Review of a nanobody design against Gemmatimonadota shikimate kinase

The starting design was a 119-residue nanobody that sat against a mostly helical site on shikimate kinase from Gemmatimonadota, with all three CDRs in contact. All structures and binding outcomes described here were computed, not measured.

Target sequence: MGGVPCSGKLGRIRRRVTGERVSGPTGSPIVLVGLMAAGKTTVGRILAAGCGLPFIDLDHEIELESGMSATELFACKGESAFRDLEASVSLDLAPRSDVVVAVGGGWMDNSTARQAWPEARIVWLAVSPAVAALRIGSQTASRPLLEGVDAQPVLERLLALRLPAYAEAAYTVDTDLLGAEKTAAEIARLLGLRFSS

Starting nanobody: EVQLLESGGGLVQPGGSLRLSCAASGRIDYFDFTAWFRQAPGKERELVSEINRGGGINYADSVKGRFTISRDNSKNTLYLQMNSLKPEDTAVYYCNAISELGNILFVYWGQGTLVTVSS

Predicted complex (target, then binder):
Amino acid sequence: MGGVPCSGKLGRIRRRVTGERVSGPTGSPIVLVGLMAAGKTTVGRILAAGCGLPFIDLDHEIELESGMSATELFACKGESAFRDLEASVSLDLAPRSDVVVAVGGGWMDNSTARQAWPEARIVWLAVSPAVAALRIGSQTASRPLLEGVDAQPVLERLLALRLPAYAEAAYTVDTDLLGAEKTAAEIARLLGLRFSS
Amino acid sequence: EVQLLESGGGLVQPGGSLRLSCAASGRIDYFDFTAWFRQAPGKERELVSEINRGGGINYADSVKGRFTISRDNSKNTLYLQMNSLKPEDTAVYYCNAISELGNILFVYWGQGTLVTVSS
């Protein structure tokens, strides 16, 4: 039985993202939500850069806080530990100036995490399961964990499960046909932000 | 590491009943999906029934009204009550759990338990 070594460290130095760029007209974060492979991190980086805002990848912050990758966390501590860290990291980041945050696919259903940012401008990056499956098929990190399961049917079930929460987002951008730069530009337009690519 | 441990398979006459159990080593209510699949000889593995995180349940059309999926969160166990069994229900039944975390799909399978419905 193969396993991931359980050598991670909890309680590492927590780093808070400082708002080194001038905040936009509001002091609330822009939170990108959506199914895995919707492009949240790539679009978020482009949007943040184009708007002069800091960028946070919440899953990366969870890994920094725990000292473990998501794979290590799940193998050593289980899913509940990931969800608890998701909530605690969201709360730790809550008093931020304007930032762009990419969150994991299940974040909208983590009620404690979600409530950390009551003023958040939530943007749903909508992707069809077919397109998401194709994007996942090109990523090496996810392939070994798909053995015995076709990705598209799983993503259809995940979308159906999560759709009520995603639909609560104030803004939606369909990403199937847009590249990441066009998606970022569309988000900036919807939010009334100055954007230069 | 999450483990799924199955029990309850066996030989049964048509019209009979069996109850399958799947004990999880982690919190069963934290998975995005927990499910029963089956694979008959020479056929592709197919979804029989699932419970999602929100408690929503689906059944394959071929088992609706005869099979009942349930879970006991205090025991971290998924069940499949199979009634009015037919020869075409003969298959290896697999427990399955799926979660998406950190942009990774985690997929877990039990070892499978054989159900034989024979007259």

Numbering runs sequentially along each chain, without an antibody scheme. On one side of the site, binder D32, F33 and N52 lay along the target helix carrying R157, L158, L161 and R162. On the other, binder Y30, L101, F106 and Y108 covered the surface around target F74 and E79. Binder E100 and L105, in CDR3, reached target M36.

Round 1. V107P replaced a CDR3 valine that rested on target V149. The mutation was predicted to impair binding severely. The proline touched target L146 instead, and its rigid ring and missing amide hydrogen may have suited the base of CDR3 poorly.

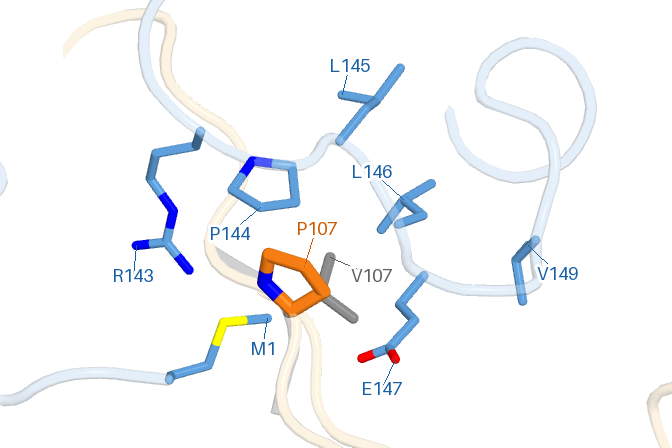
V107P near target L146 and V149, with the old side chain in gray, the new one in orange and target residues in blue. Dashes in these pictures mark polar contacts in a single prediction; the description keeps to bonds found in a majority of the models.

Round 2. F33H altered the CDR1 ring lying across target R157, L158 and L161. Predicted binding was again greatly impaired. Histidine kept only L161, and binder E1 and F31 lost backbone hydrogen bonds to the target. A smaller, polar ring probably covered this largely nonpolar patch badly.

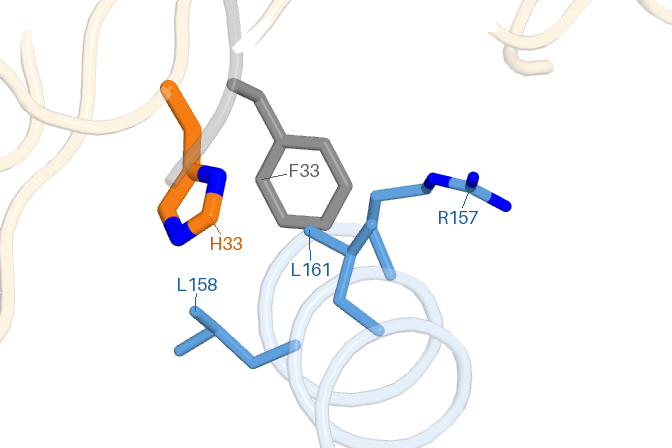
F33H beside target R157, L158 and L161.

Round 3. I28L/G54H changed a CDR1 residue with no lasting target contact and a CDR2 glycine that grazed target L161. The pair was predicted to improve binding and became the working design. Binder L28 still made no lasting contact, while H54 settled against target L161. That added packing was the likelier cause, though neither mutation was tested alone.

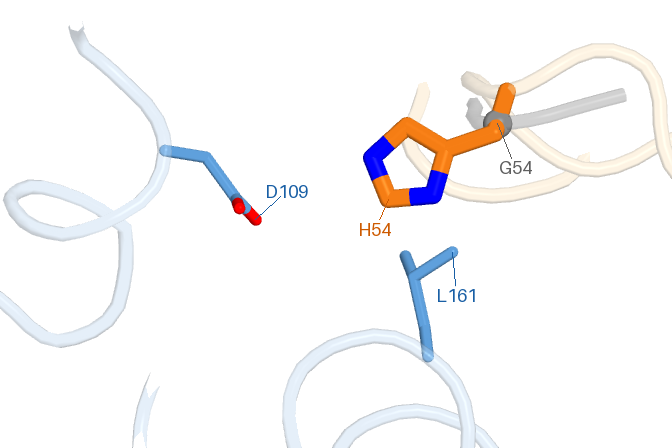
G54H with target D109 and L161.

Round 4. Y30I/R53F/E100T touched every CDR. Binder Y30 had rested on target E79 and S80, R53 had paired with target E79 while close to the like-charged R83, and E100 had formed a salt bridge with target R162 and leaned on M36 and L158. The model predicted a large impairment of binding. Binder I30 met target F74 and E79, F53 only brushed L161, and T100 hydrogen-bonded to R162. The lost salt bridges plausibly outweighed new hydrogen bonds elsewhere in CDR3.

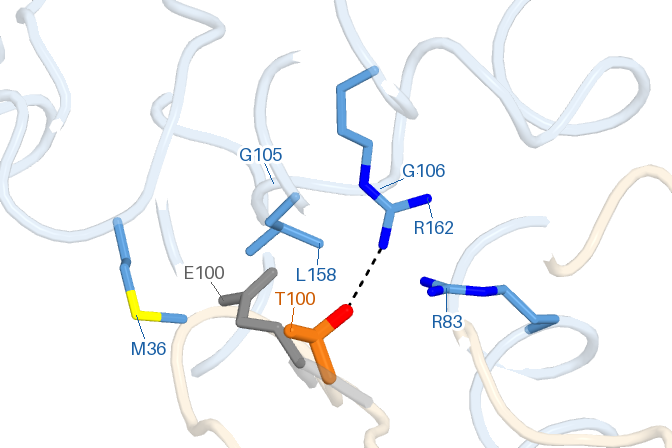
E100T among target M36, R83, L158 and R162.

Round 5. In Y30N/D32R/N52G, the tyrosine had contacted target E79 and S80, the aspartate had paired with target R162, and the asparagine had lain on target L161. Together the mutations were predicted to impair binding sharply. The nanobody shifted, with N30 on target F74 and G52 out of steady contact. Binder R32 paired with target E79 but sat near R83 and R162, so repulsion and lost packing may both have contributed.

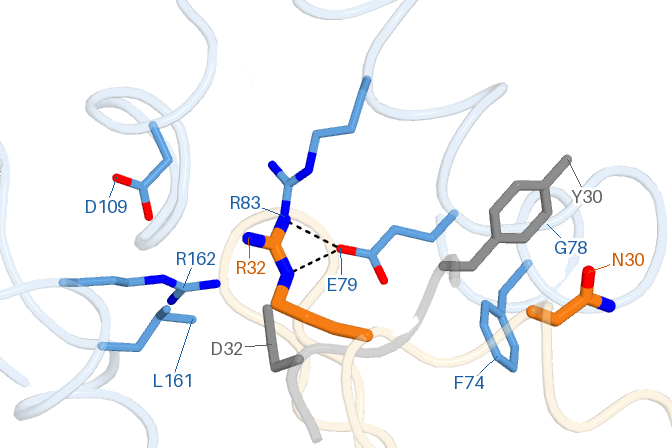
D32R and Y30N with target F74, E79, R83 and R162.

Round 6. L105G removed a CDR3 side chain nestled against target M36, L145 and V154. This impaired predicted binding. Glycine only skimmed the surface, and new hydrogen bonds from binder E100 and G102 to the target backbone apparently did not repay the lost hydrophobic burial.

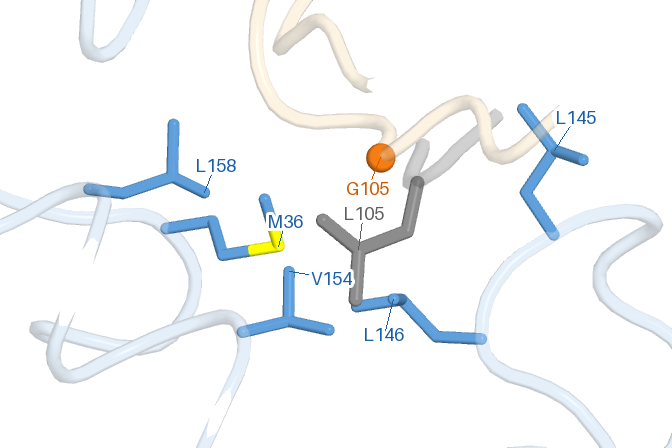
L105G facing target M36, L145, L146 and V154.

Round 7. I98W/L105I changed two CDR3 residues that shared target V154, the leucine also touching M36 and L145. Binding was predicted to suffer. Binder W98 spread over target L145, V154, R157 and L158, while I105 kept M36 and V154. The broader contact did not explain the result, although tryptophan's bulk or isoleucine's branching may have strained the loop.

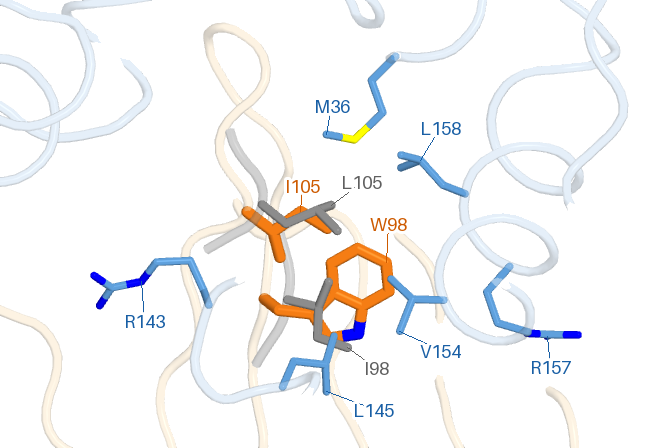
I98W and L105I with target M36, L145, V154 and R157.

Round 8. Y30N/I98V/G102S replaced the tyrosine on target E79 and S80, the isoleucine on target V154, and a CDR3 glycine in glancing contact with target D59, A70 and F82. The combination was predicted to improve binding and was carried forward. Binder N30 lay on target G78 and E79, V98 made only light contact, and S102 hydrogen-bonded to target D59 while packing against F82. The serine offered a plausible explanation, but its effect was not isolated.

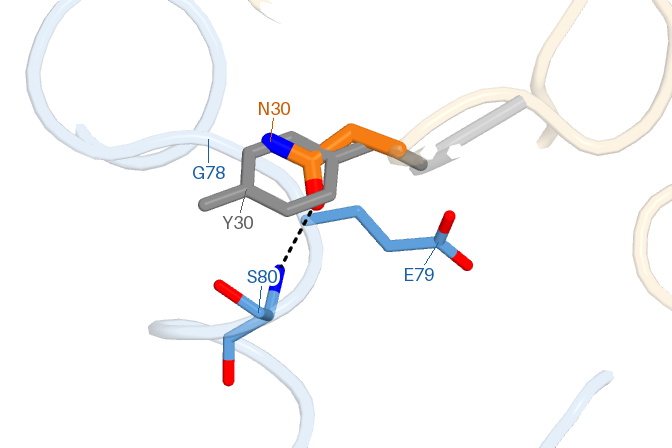
Y30N beside target G78, E79 and S80.

Round 9. E100Q/L101H/S102N rewrote the middle of CDR3, where the glutamate paired with target R162, the leucine contacted target F74, E79 and F82, and the serine bonded to target D59. Predicted binding was heavily impaired. Binder Q100 had a hydrogen bond in place of the salt bridge, H101 retained only F74, and N102 touched D59 without bonding to it. Losses of charge pairing, packing and hydrogen bonding probably added up.

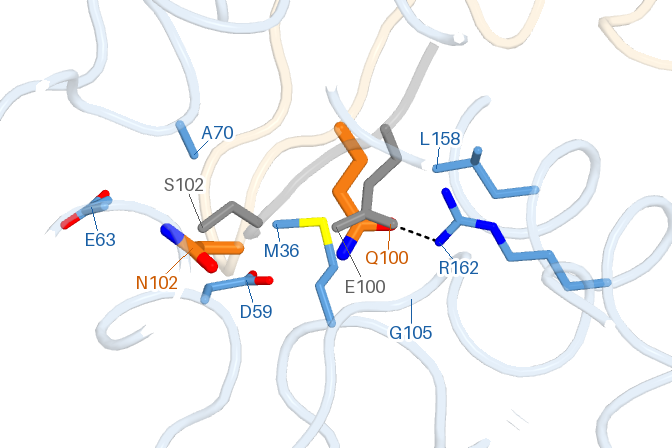
E100Q and S102N with target M36, D59, L158 and R162.

Round 10. L105G was tried on the updated working design, whose leucine contacted target M36, L146 and V154. Here it was predicted to impair binding greatly. Only a faint contact with M36 remained, presumably leaving the hydrophobic patch uncovered.

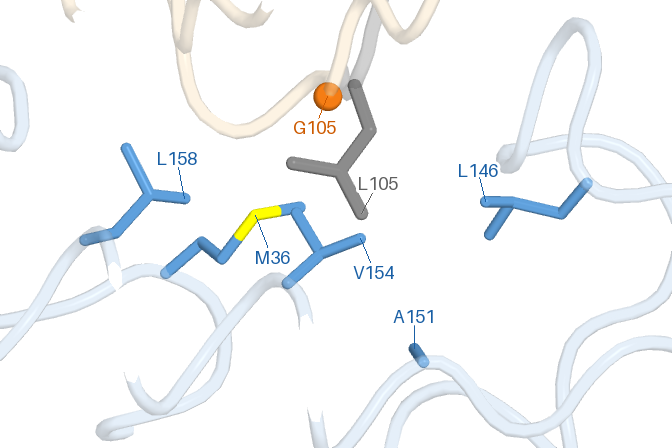
L105G near target M36, L146 and V154.

Round 11. F33A/A35Q exchanged the CDR1 ring on target R157, L158 and L161 and an alanine that just reached R157. A severe impairment of binding was predicted. Binder Q35 packed against R157, but A33 scarcely met L161, and binder D32 and H54 lost their hold on that leucine. This suggested that bulk at position 33 also supported neighbouring contacts.

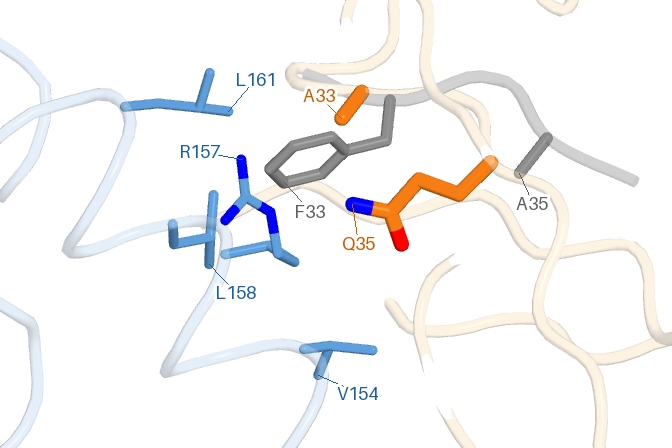
F33A and A35Q with target R157, L158 and L161.

Round 12. F106V shortened a CDR3 side chain that spanned target T71 and F74. It was predicted to impair binding. Valine kept F74 but seemed too short to reach T71, and binder S99 also lost contact with F74.

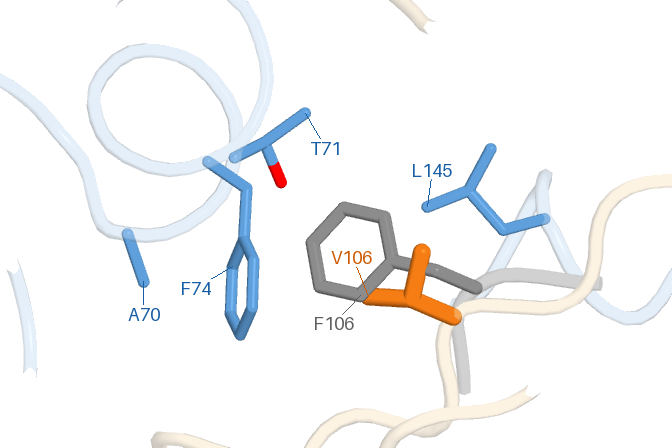
F106V beside target T71 and F74.

Round 13. F33L returned to the phenylalanine on target R157, L158 and L161. Predicted binding improved, and the mutation entered the working design. Leucine preserved those contacts, while binder H54 gained a hydrogen bond to target D109 and V98 packed against target V154. Unlike histidine or alanine, leucine probably supplied enough nonpolar surface, and its shape may have let its neighbours sit closer than phenylalanine did.

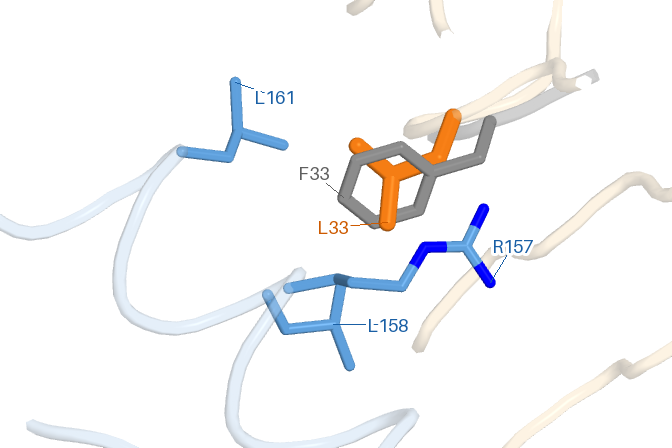
F33L against target R157, L158 and L161.

Round 14. S99V/S102G/L105G replaced CDR3 serines bonded to target E79 and D59, respectively, and the leucine on target M36, L146 and V154. Predicted binding was essentially unchanged, so the working design stood. Binder V99 kept target F74, and the glycine at 105 made little contact. Binder G102 formed a backbone hydrogen bond with target G105, and binder N103 bonded to target K40 and D59. These bonds may have offset the losses, though the G102 bond had not sufficed in round 6.

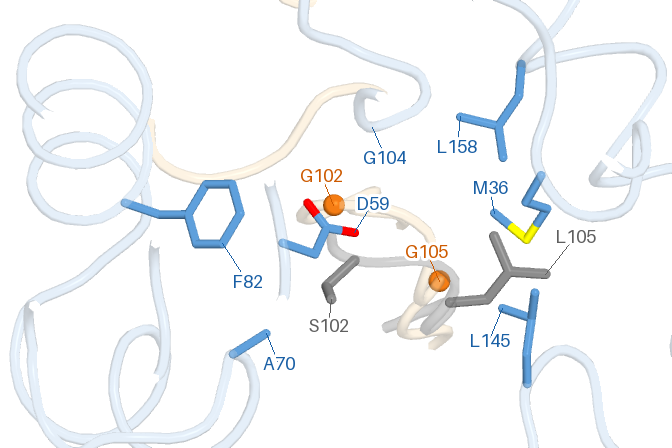
S102G and L105G with target M36, D59, F82 and L145.

Round 15. L105G was then made alone in the same working design, removing the leucine from target M36, L146 and V154. It was predicted to impair binding. Glycine hardly touched the patch, and although binder N103 bonded to target K40, binder H54 lost its bond to target D109. The tolerance in round 14 therefore appeared to depend on the accompanying mutations.

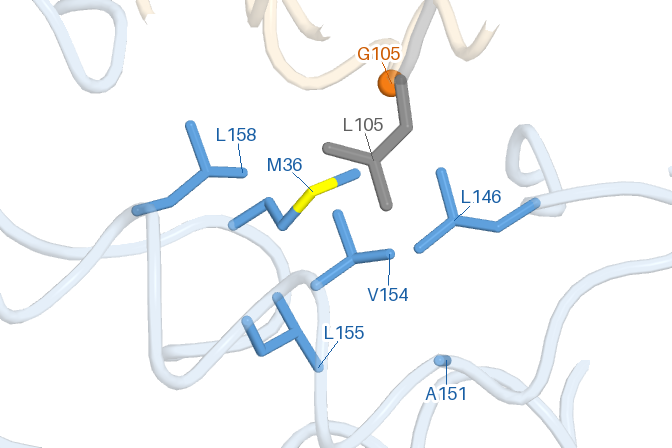
L105G with target M36, L146, V154 and L158.

The best design came from round 13. It carried I28L/Y30N/F33L/G54H/I98V/G102S, had a confidently modelled interface, and was predicted to bind far better than the start.

Final nanobody: EVQLLESGGGLVQPGGSLRLSCAASGRLDNFDLTAWFRQAPGKERELVSEINRHGGINYADSVKGRFTISRDNSKNTLYLQMNSLKPEDTAVYYCNAVSELSNILFVYWGQGTLVTVSS

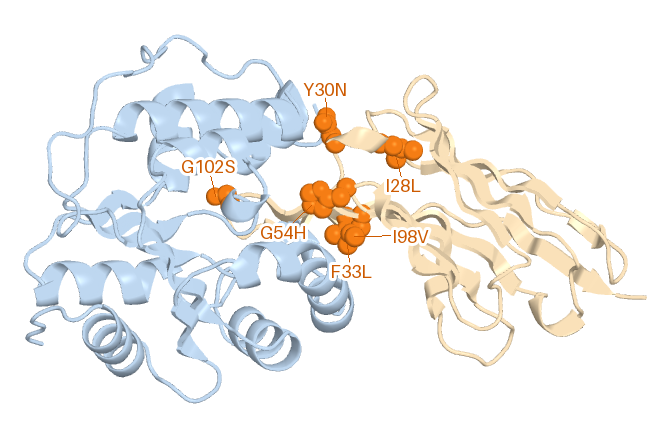
The final complex, with the target in pale blue, the binder in pale orange and side chains that differ from the start as orange spheres.

Overall, the predictions favored hydrophobic cover on three target patches. Binder position 33 did best with leucine against target L158 and L161, position 105 with leucine against target M36 and V154, and position 106 with phenylalanine against target T71 and F74, alongside binder L101. They also favored keeping binder D32 and E100 acidic opposite target R162, with histidine at binder 54 near target D109 and L161 and serine at binder 102 near target D59. Those polar preferences, like that for L101, rested on combined mutations. The predictions argued against histidine at binder 33, proline at 107, valine at 106 and glycine alone at 105, and against combinations that removed the acidic charges, shrank position 33 to alanine or put tryptophan at 98.